# A nanobody interface with a DUF2288 domain-containing protein

The target, a DUF2288 domain-containing protein: MTDQTSTLYAKLLGETAQISWQELQPYFARGALLQVSAALDLVEAAQALAEDDRTKVAAWLGSGDLAKVDEARAEDFLARDPQLWAVVVAPWVLIQERGARTSSN

The starting nanobody: EVQLVESGGGVVQPGGSLRLSCAASGSISTMNMLHWYRQAAGIERELIATINSNGYTDYVDSVKGRFTISRDNSENTMYLQMNSLRAEDTGLYYCAALRLGWGKSSTYWGQGTLVTVSS

The two are predicted to dock like this:
């Protein structure tokens, strides 16, 4: 397993950014969005996809920690406009809602 | 700050070809995604083609096999080769670029170039 200090991890970390749902909507329309649960490190998920780590990816798909963004989730993002973070790993744009548990504070 | 300028639009007969160019004022090699969008009259802009930083390309079904997106990082230019053009391809074509990094997202847009497919 690659560690979190690898060159790829650092590159992907440098490529993360806060992004609005409005900016993400075209990628949702193409079926290109994967949501990463708050339980995971967004960059670790990106790295596993980039390295084709089928064991980690399959486990996360099975647990729901990694999932395609569906219409219900998209409507929720539109309504709440939460703070989202993104990183691109072709063909995917991985997104994660900032893990403040959506508290209003 | 990156500016994008499209060119190559014009009037062409059905079945014809055009090549659109998108010249950037800065490096396109740092962009995570480069896109072409199309907007027909009275319709919202539609993303039709993407090329990612690693060379991966994707197209909407209506243009797949007819349009090819490409880039030349040394010239800071992206292209859309459009073959077998149809009347429904008429519209404004925009290039766009998405850069993600260091906590910030930036989307850059061109002004559009008009493509008219008519007899």
């Amino acid at each position: 397993m690659t560690d979190q200090t690898s060159t790829l991890y650092a590159k992907l970390l440098g490529e993360t950014a806060q992004i609005s749902w409005q900016e993400l909507q075209p990628y949702f329309a193409r079926g290109a969005l994967l949501q990463v649960s708050a339980a995971l490190d967004l960059v670790e998920a990106a790295q596993a996809l980039a390295e084709d780590d089928r064991t980690k990816v399959a486990a996360w798909l099975g647990s729901g920690d990694l999932a395609k963004v569906d219409e219900a989730r998209a409507e929720d993002f539109l309504a709440r406009d939460p703070q989202l973070w993104a990183v691109v790993v072709a063909p995917w744009v991985l997104i994660q809602e900032r893990g403040a548990r959506t508290s209003s504070n | 700050e990156v500016q994008l300028v499209e060119s190559g639009g014009g009037v062409v007969q059905p079945g014809g070809s055009l090549r659109l160019s998108c010249a950037a004022s800065g490096s396109i090699s740092t962009m995570n995604m480069l896109h072409w969008y199309r907007q027909a009259a009275g319709i919202e802009r539609e993303l039709i083609a993407t090329i990612n930083s690693n060379g991966y390309t994707d197209y909407v079904d209506s243009v797949k096999g007819r349009f090819t997106i490409s880039r030349d990082n040394s010239e800071n230019t992206m292209y859309l080769q459009m073959n077998s053009l149809r009347a429904e391809d008429t519209g404004l074509y925009y290039c766009a670029a998405l850069r993600l990094g260091w906590g910030k997202s930036s989307t850059y847009w061109g002004q559009g170039t008009l493509v008219t497919v008519s007899s």

The site centres on the target's Tyr27, in a helix, and Val88, in a strand. To one side lie its Arg30 and its Ala90–Pro91 loop, which meet the binder's CDR2. To the other lie its Glu23 and the stretch from Gly14 to Ile19, which meet CDR3. Numbering is sequential along each chain and follows no antibody scheme.

Structures and outcomes alike are computed, not measured, with each mutation judged by its predicted interface. Every step alters the binder and is compared with the baseline, the best design so far.

## The central patch and its flanking loops

Step 1 is p.His35Tyr. In CDR1, His35 lies against the target's Tyr27 and hydrogen-bonds to it. The variant ranks far lower than the start and is set aside. No reliable binding arrangement emerges, but a plausible reason is that the longer tyrosine crowds Tyr27.

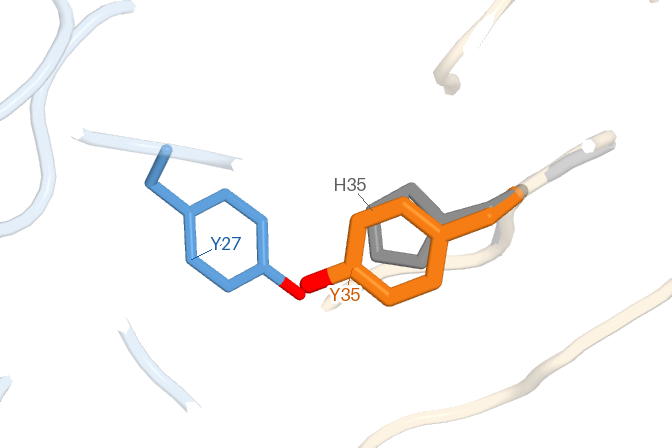
The p.His35Tyr variant is laid onto the baseline pose by target Tyr27, with the old side chain gray, the new one orange and the target blue. The close-ups each come from a single predicted structure, whose polar contacts are dashed; only those that persist from model to model count as bonds in the text.

Step 2, p.Gly101Ala, adds a methyl group where CDR3 skims the target from Gly14 to Ala17. It is predicted to be helpful and enters the baseline. Alanine touches the same residues just as lightly, so contacts do not explain the gain. It may restrict the loop's flexibility in a useful way.

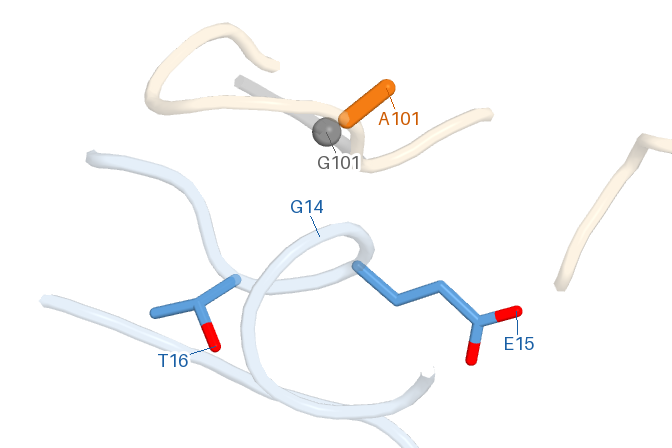
The p.Gly101Ala mutation beside target Gly14, Glu15 and Thr16.

Step 3 is p.Gly103Arg, at a CDR3 glycine whose backbone hydrogen-bonds to that of target Thr16 and Gln18. The variant scores below the baseline and is dropped. Arginine keeps those bonds and reaches target Trp85, while binder Ser105 gains a backbone bond to Gln18. The added contacts leave the decline unexplained, although glycine may adopt this loop shape more easily.

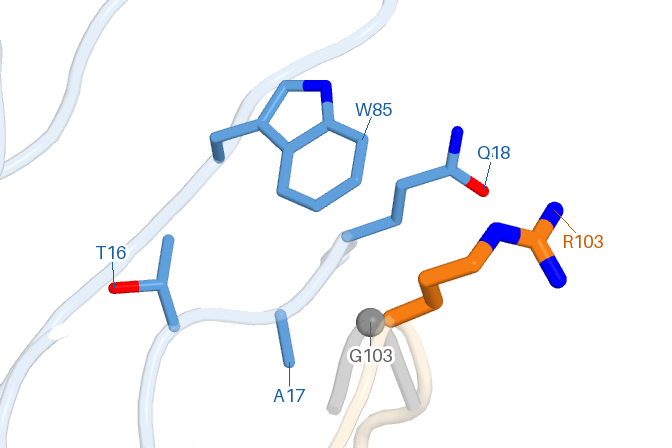
The p.Gly103Arg mutation with target Thr16, Gln18 and Trp85.

In step 4, p.Asn54Phe replaces a CDR2 residue that only grazes target Ala90. It underperforms in silico, so Asn54 stays. The phenyl ring does rest on Ala90, but such a small partner may leave much of it exposed to water.

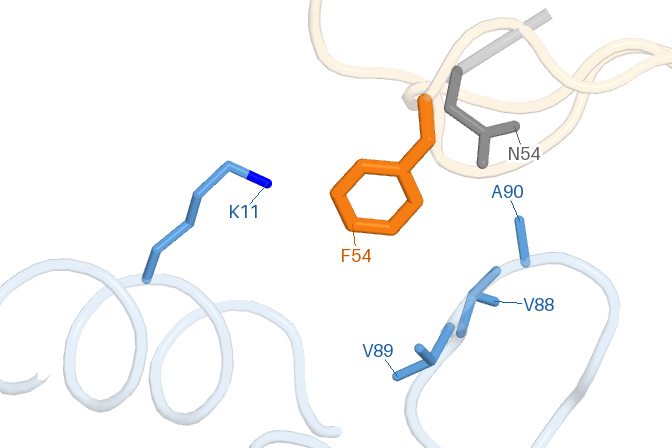
The p.Asn54Phe mutation near target Lys11, Val88, Val89 and Ala90.

Step 5 is p.Met33Tyr + p.Gly103Ile. Met33 of CDR1 nestles against target Tyr27, Val88 and Val93, while Gly103 pairs with the target backbone at Thr16 and Gln18. The combination is predicted to be very harmful and is discarded. The complex cannot be modelled with confidence. A rigid ring at 33 or a branched residue at 103 could each disturb the fit, and this step cannot separate them.

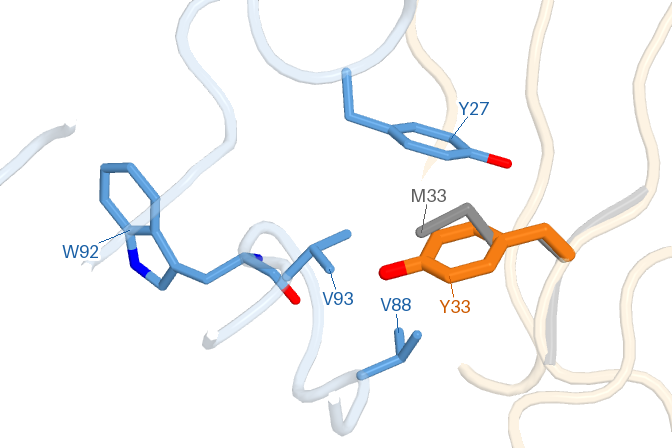
The p.Met33Tyr mutation, overlaid on the baseline pose, with target Tyr27, Val88 and Val93.

Step 6, p.Asn52Ala, shortens a CDR2 side chain that sits against target Ala90. The variant ranks higher and becomes the baseline. Alanine hardly reaches Ala90, so the benefit may come from removing a polar amide that must shed water to lie on a nonpolar surface.

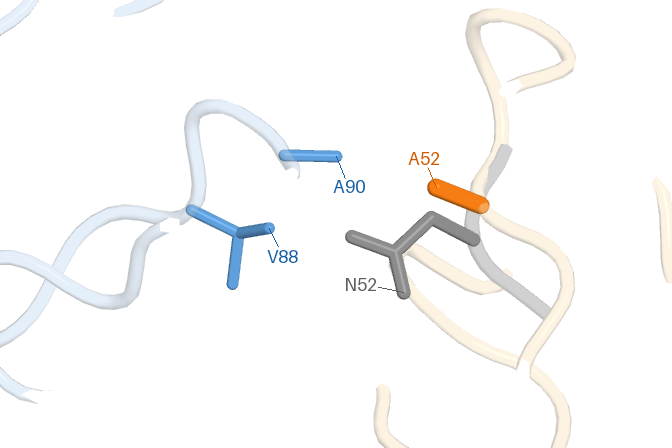
The p.Asn52Ala mutation next to target Val88 and Ala90.

## The strand surface beneath CDR3 and CDR1

Step 7 is p.Leu100Asn. Leu100 of CDR3 covers the target's strand residues Ala17, Ala86 and Val87. The mutation is predicted to diminish binding sharply, and leucine is retained. The binder's placement becomes uncertain. Since asparagine is only a little smaller than leucine, its polarity is the likely problem on this hydrophobic patch.

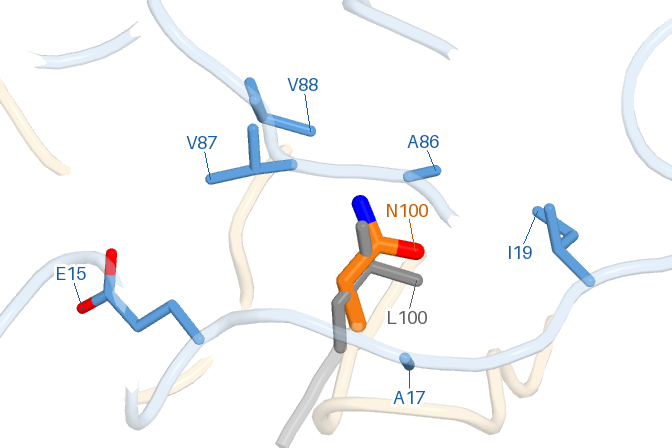
The p.Leu100Asn variant, superimposed on the baseline pose, with target Ala17, Ala86 and Val87.

Step 8 makes p.Ala101Trp + p.Ser105Ile in CDR3. Ala101 brushes the target from Gly14 to Ala17. Ser105 touches target Ile19 and hydrogen-bonds to Glu23 and the Gln18 backbone. The pair scores far below the baseline and is not kept.

Trp101 now leans on target Gly14, and Ile105 meets Ile19 and Glu23 without the serine's hydrogen bonds. Binder Leu100 loses target Val87, although binder Thr50 and Asp58 gain contacts with target Arg30. Either the missing hydroxyl or the bulky tryptophan could be responsible.

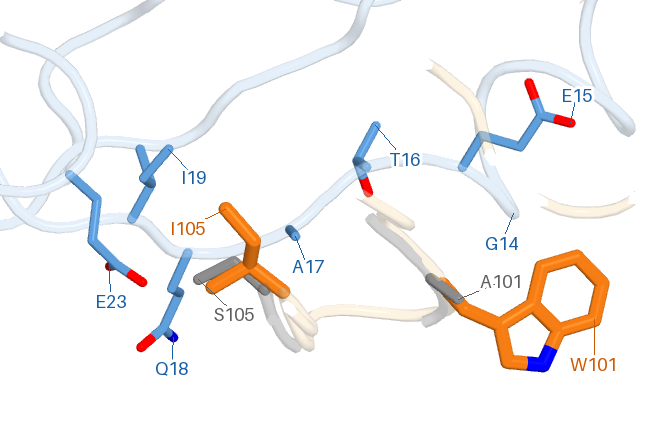
The p.Ala101Trp + p.Ser105Ile pair along target Gly14 to Ile19, with Glu23.

Step 9 is p.Met33Ile, at a residue that contacts target Tyr27 and Val88 in the current baseline. The variant ranks lower, so methionine remains. Isoleucine has the same partners, which leaves the difference unexplained by contacts. Perhaps a flexible, unbranched chain follows this surface more closely.

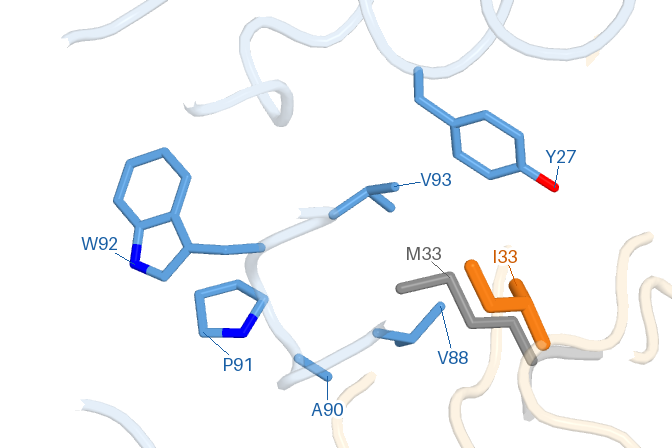
The p.Met33Ile mutation among target Tyr27, Val88 and Val93.

Step 10 combines p.Asp58Phe + p.Leu100Tyr. Asp58 of CDR2 forms a salt bridge with target Arg30, and Leu100 lies on target Ala17, Ala86 and Val87. This variant underperforms badly in silico and is dropped, with no dependable model of its interface. Phenylalanine cannot form the salt bridge, and tyrosine may fit the leucine's patch poorly, but their shares of the loss are unknown.

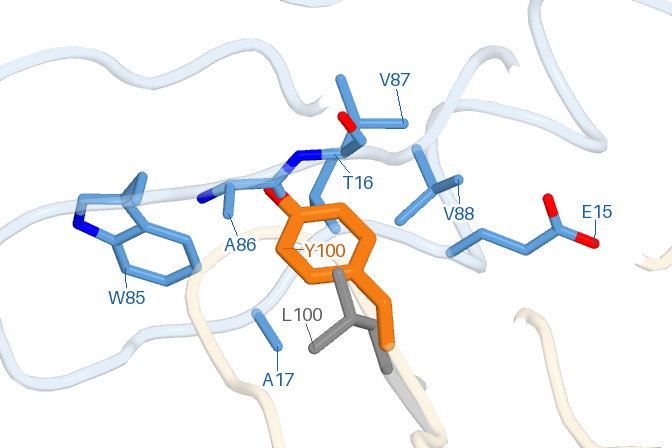
The p.Leu100Tyr mutation, placed on the baseline pose, near target Ala17, Ala86 and Val87.

Step 11, p.Gly103Tyr, puts an aromatic ring on the residue that pairs with the backbone of target Thr16 and Gln18. It is predicted to be harmful, and the baseline stands. Like arginine, tyrosine preserves the pairing and reaches target Trp85. The similar outcome for such different side chains suggests that glycine's backbone freedom is worth more than that contact.

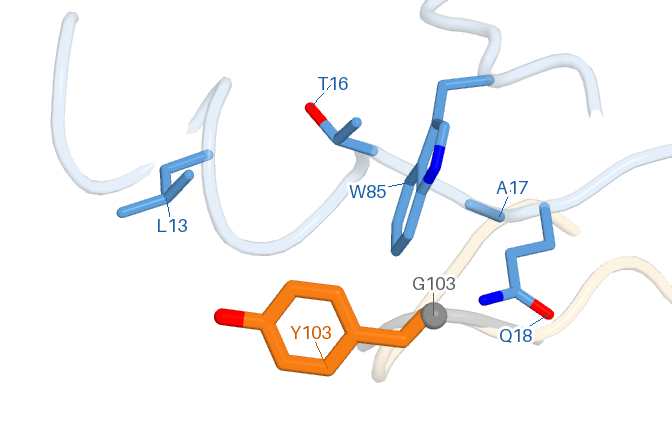
The p.Gly103Tyr mutation beside target Thr16, Gln18 and Trp85.

Step 12 is p.Met33Trp + p.Lys104His. Met33 rests on target Tyr27 and Val88, while Lys104 of CDR3 makes only glancing contact with target Thr16 to Gln18. The variant ranks far lower and is set aside. Trp33 adds target Val93 to its partners, and His104 remains peripheral. The contacts show no clear cause. Tryptophan's bulk is a reasonable suspect, though the histidine may contribute.

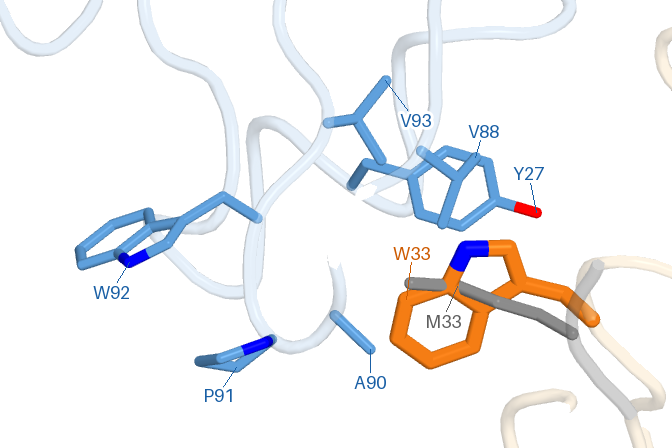
The p.Met33Trp mutation with target Tyr27, Val88 and Val93.

In step 13, p.Met33Asn places a short polar residue where methionine meets target Tyr27 and Val88. It scores far below the baseline and is discarded. No trustworthy pose results, and an amide is probably a poor match for this largely nonpolar surface. Together with isoleucine, it suggests that both hydrophobicity and shape matter here.

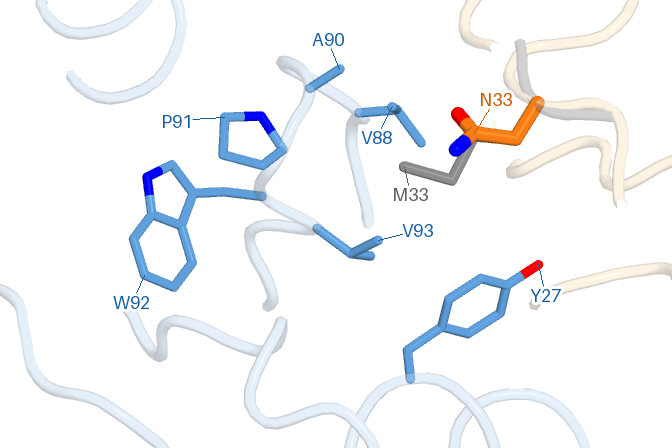
The p.Met33Asn variant, laid over the baseline pose, by target Tyr27, Val88 and Val93.

## The helix face and the rims of the site

Step 14 is p.His35Thr + p.Gly103Arg. His35 touches and hydrogen-bonds to target Tyr27, and Gly103 bonds to the target backbone at Thr16 and Gln18. The pair is predicted to be harmless, ranking about level, and the baseline is unchanged.

Thr35 scarcely reaches Tyr27, and binder Met33 loses target Val88. Arg103 keeps the backbone bonds and contacts the target's Trp85 and Asn105, while the binder's Ser105 gains a backbone bond to Gln18. Arginine alone ranks lower on an earlier baseline, so threonine may compensate, though the contacts do not show how. The histidine's hydrogen bond appears dispensable in this setting.

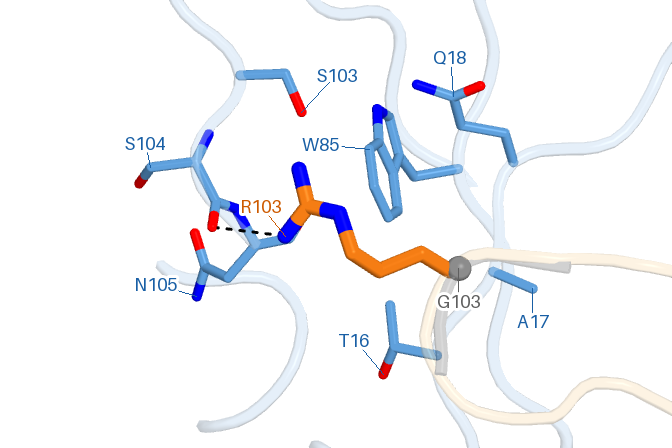
The p.Gly103Arg mutation with target Thr16, Gln18, Trp85 and Asn105.

Step 15 makes p.Ala52Tyr + p.Trp102Gly. Ala52 lightly touches target Ala90. Trp102 of CDR3 lies on target Gly14 and forms backbone hydrogen bonds with Gly14 and Thr16. The variant outperforms the baseline in silico and replaces it.

Tyr52 spreads over target Val88, Ala90 and Pro91 and hydrogen-bonds to the Pro91 backbone. Gly102 only grazes Gly14, and binder Gly103 loses its bond to Thr16. Meanwhile, binder Leu47 reaches target Tyr27, and binder Ser105 pairs with the backbone of target Gln18. A ring that covers nonpolar surface while satisfying its hydroxyl is an attractive explanation, but neither mutation is tested alone.

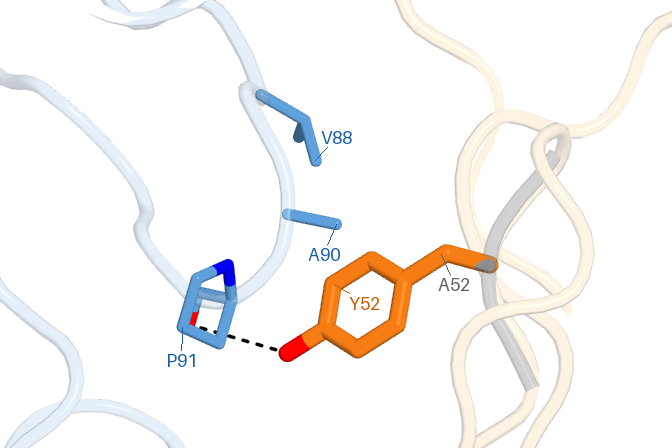
The p.Ala52Tyr mutation against target Val88, Ala90 and Pro91.

Step 16 is p.Ser105Arg. This serine touches target Ile19 and hydrogen-bonds to Glu23, and both its backbone and side chain bond to the Gln18 backbone. The mutation is predicted to diminish binding and is not adopted.

Arginine keeps Ile19 and forms a salt bridge with Glu23, but gives up the Gln18 bonds. The binder's Tyr37, Leu98 and Thr107 also lose their respective interactions with target Pro26, Tyr27 and Glu23. New hydrogen bonds join binder Thr50 and Tyr52 to target Arg30, and binder Gly102 to target Gly14. The long side chain may shift the interface, at a cost the salt bridge does not repay.

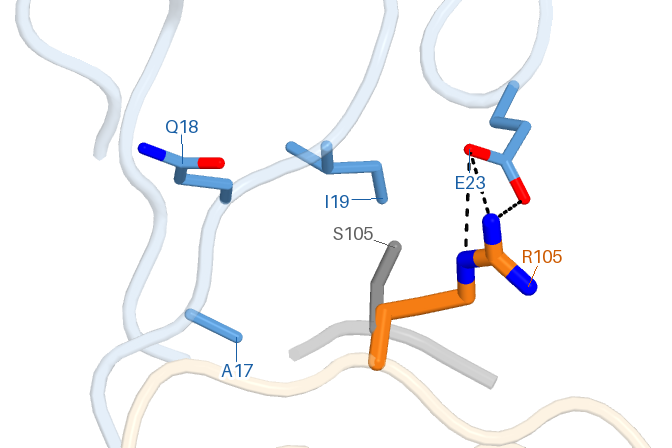
The p.Ser105Arg mutation near target Gln18, Ile19 and Glu23.

## The interface as a whole

The best design comes from step 15 and ranks far higher than the start, from which it differs by p.Asn52Tyr + p.Gly101Ala + p.Trp102Gly.

Its sequence: EVQLVESGGGVVQPGGSLRLSCAASGSISTMNMLHWYRQAAGIERELIATIYSNGYTDYVDSVKGRFTISRDNSENTMYLQMNSLRAEDTGLYYCAALRLAGGKSSTYWGQGTLVTVSS

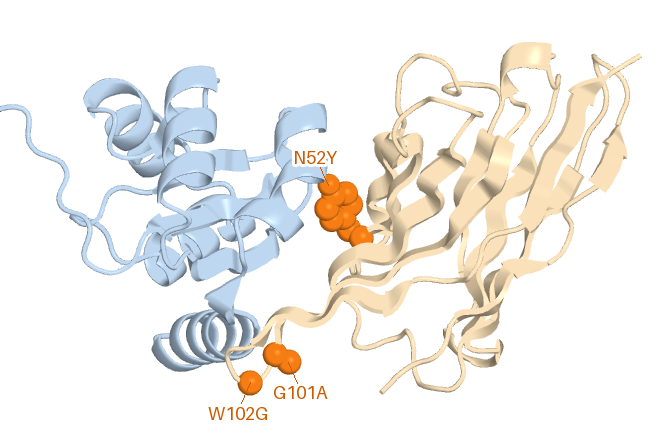
The final complex, with the target pale blue, the binder pale orange and side chains that differ from the start as orange spheres.

The predictions favor a closely fitted hydrophobic centre, with flexible Met33 on the target's Tyr27, Val88 and Val93, and Leu100 on its Ala17, Ala86 and Val87. Polar contacts surround it. Binder Asp58 pairs with target Arg30, and the small hydroxyl residues Ser105 and Thr107 bond to target Glu23. CDR3 follows the target backbone best with alanine at 101 and glycine at 103. Beside the target's Ala90 loop, alanine at 52 is preferred to asparagine, and tyrosine ranks higher still when accompanied by Gly102.

The predictions disfavor polar amides at 33 or 100, branching at 33, and large replacements at 35, 54 or 105, as well as at 103 when changed alone. Aromatics at 33, 58, 100 and 101 deserve caution, though they appear only in paired mutations. Across this site, matching shape and polarity appears to count for more than adding contacts.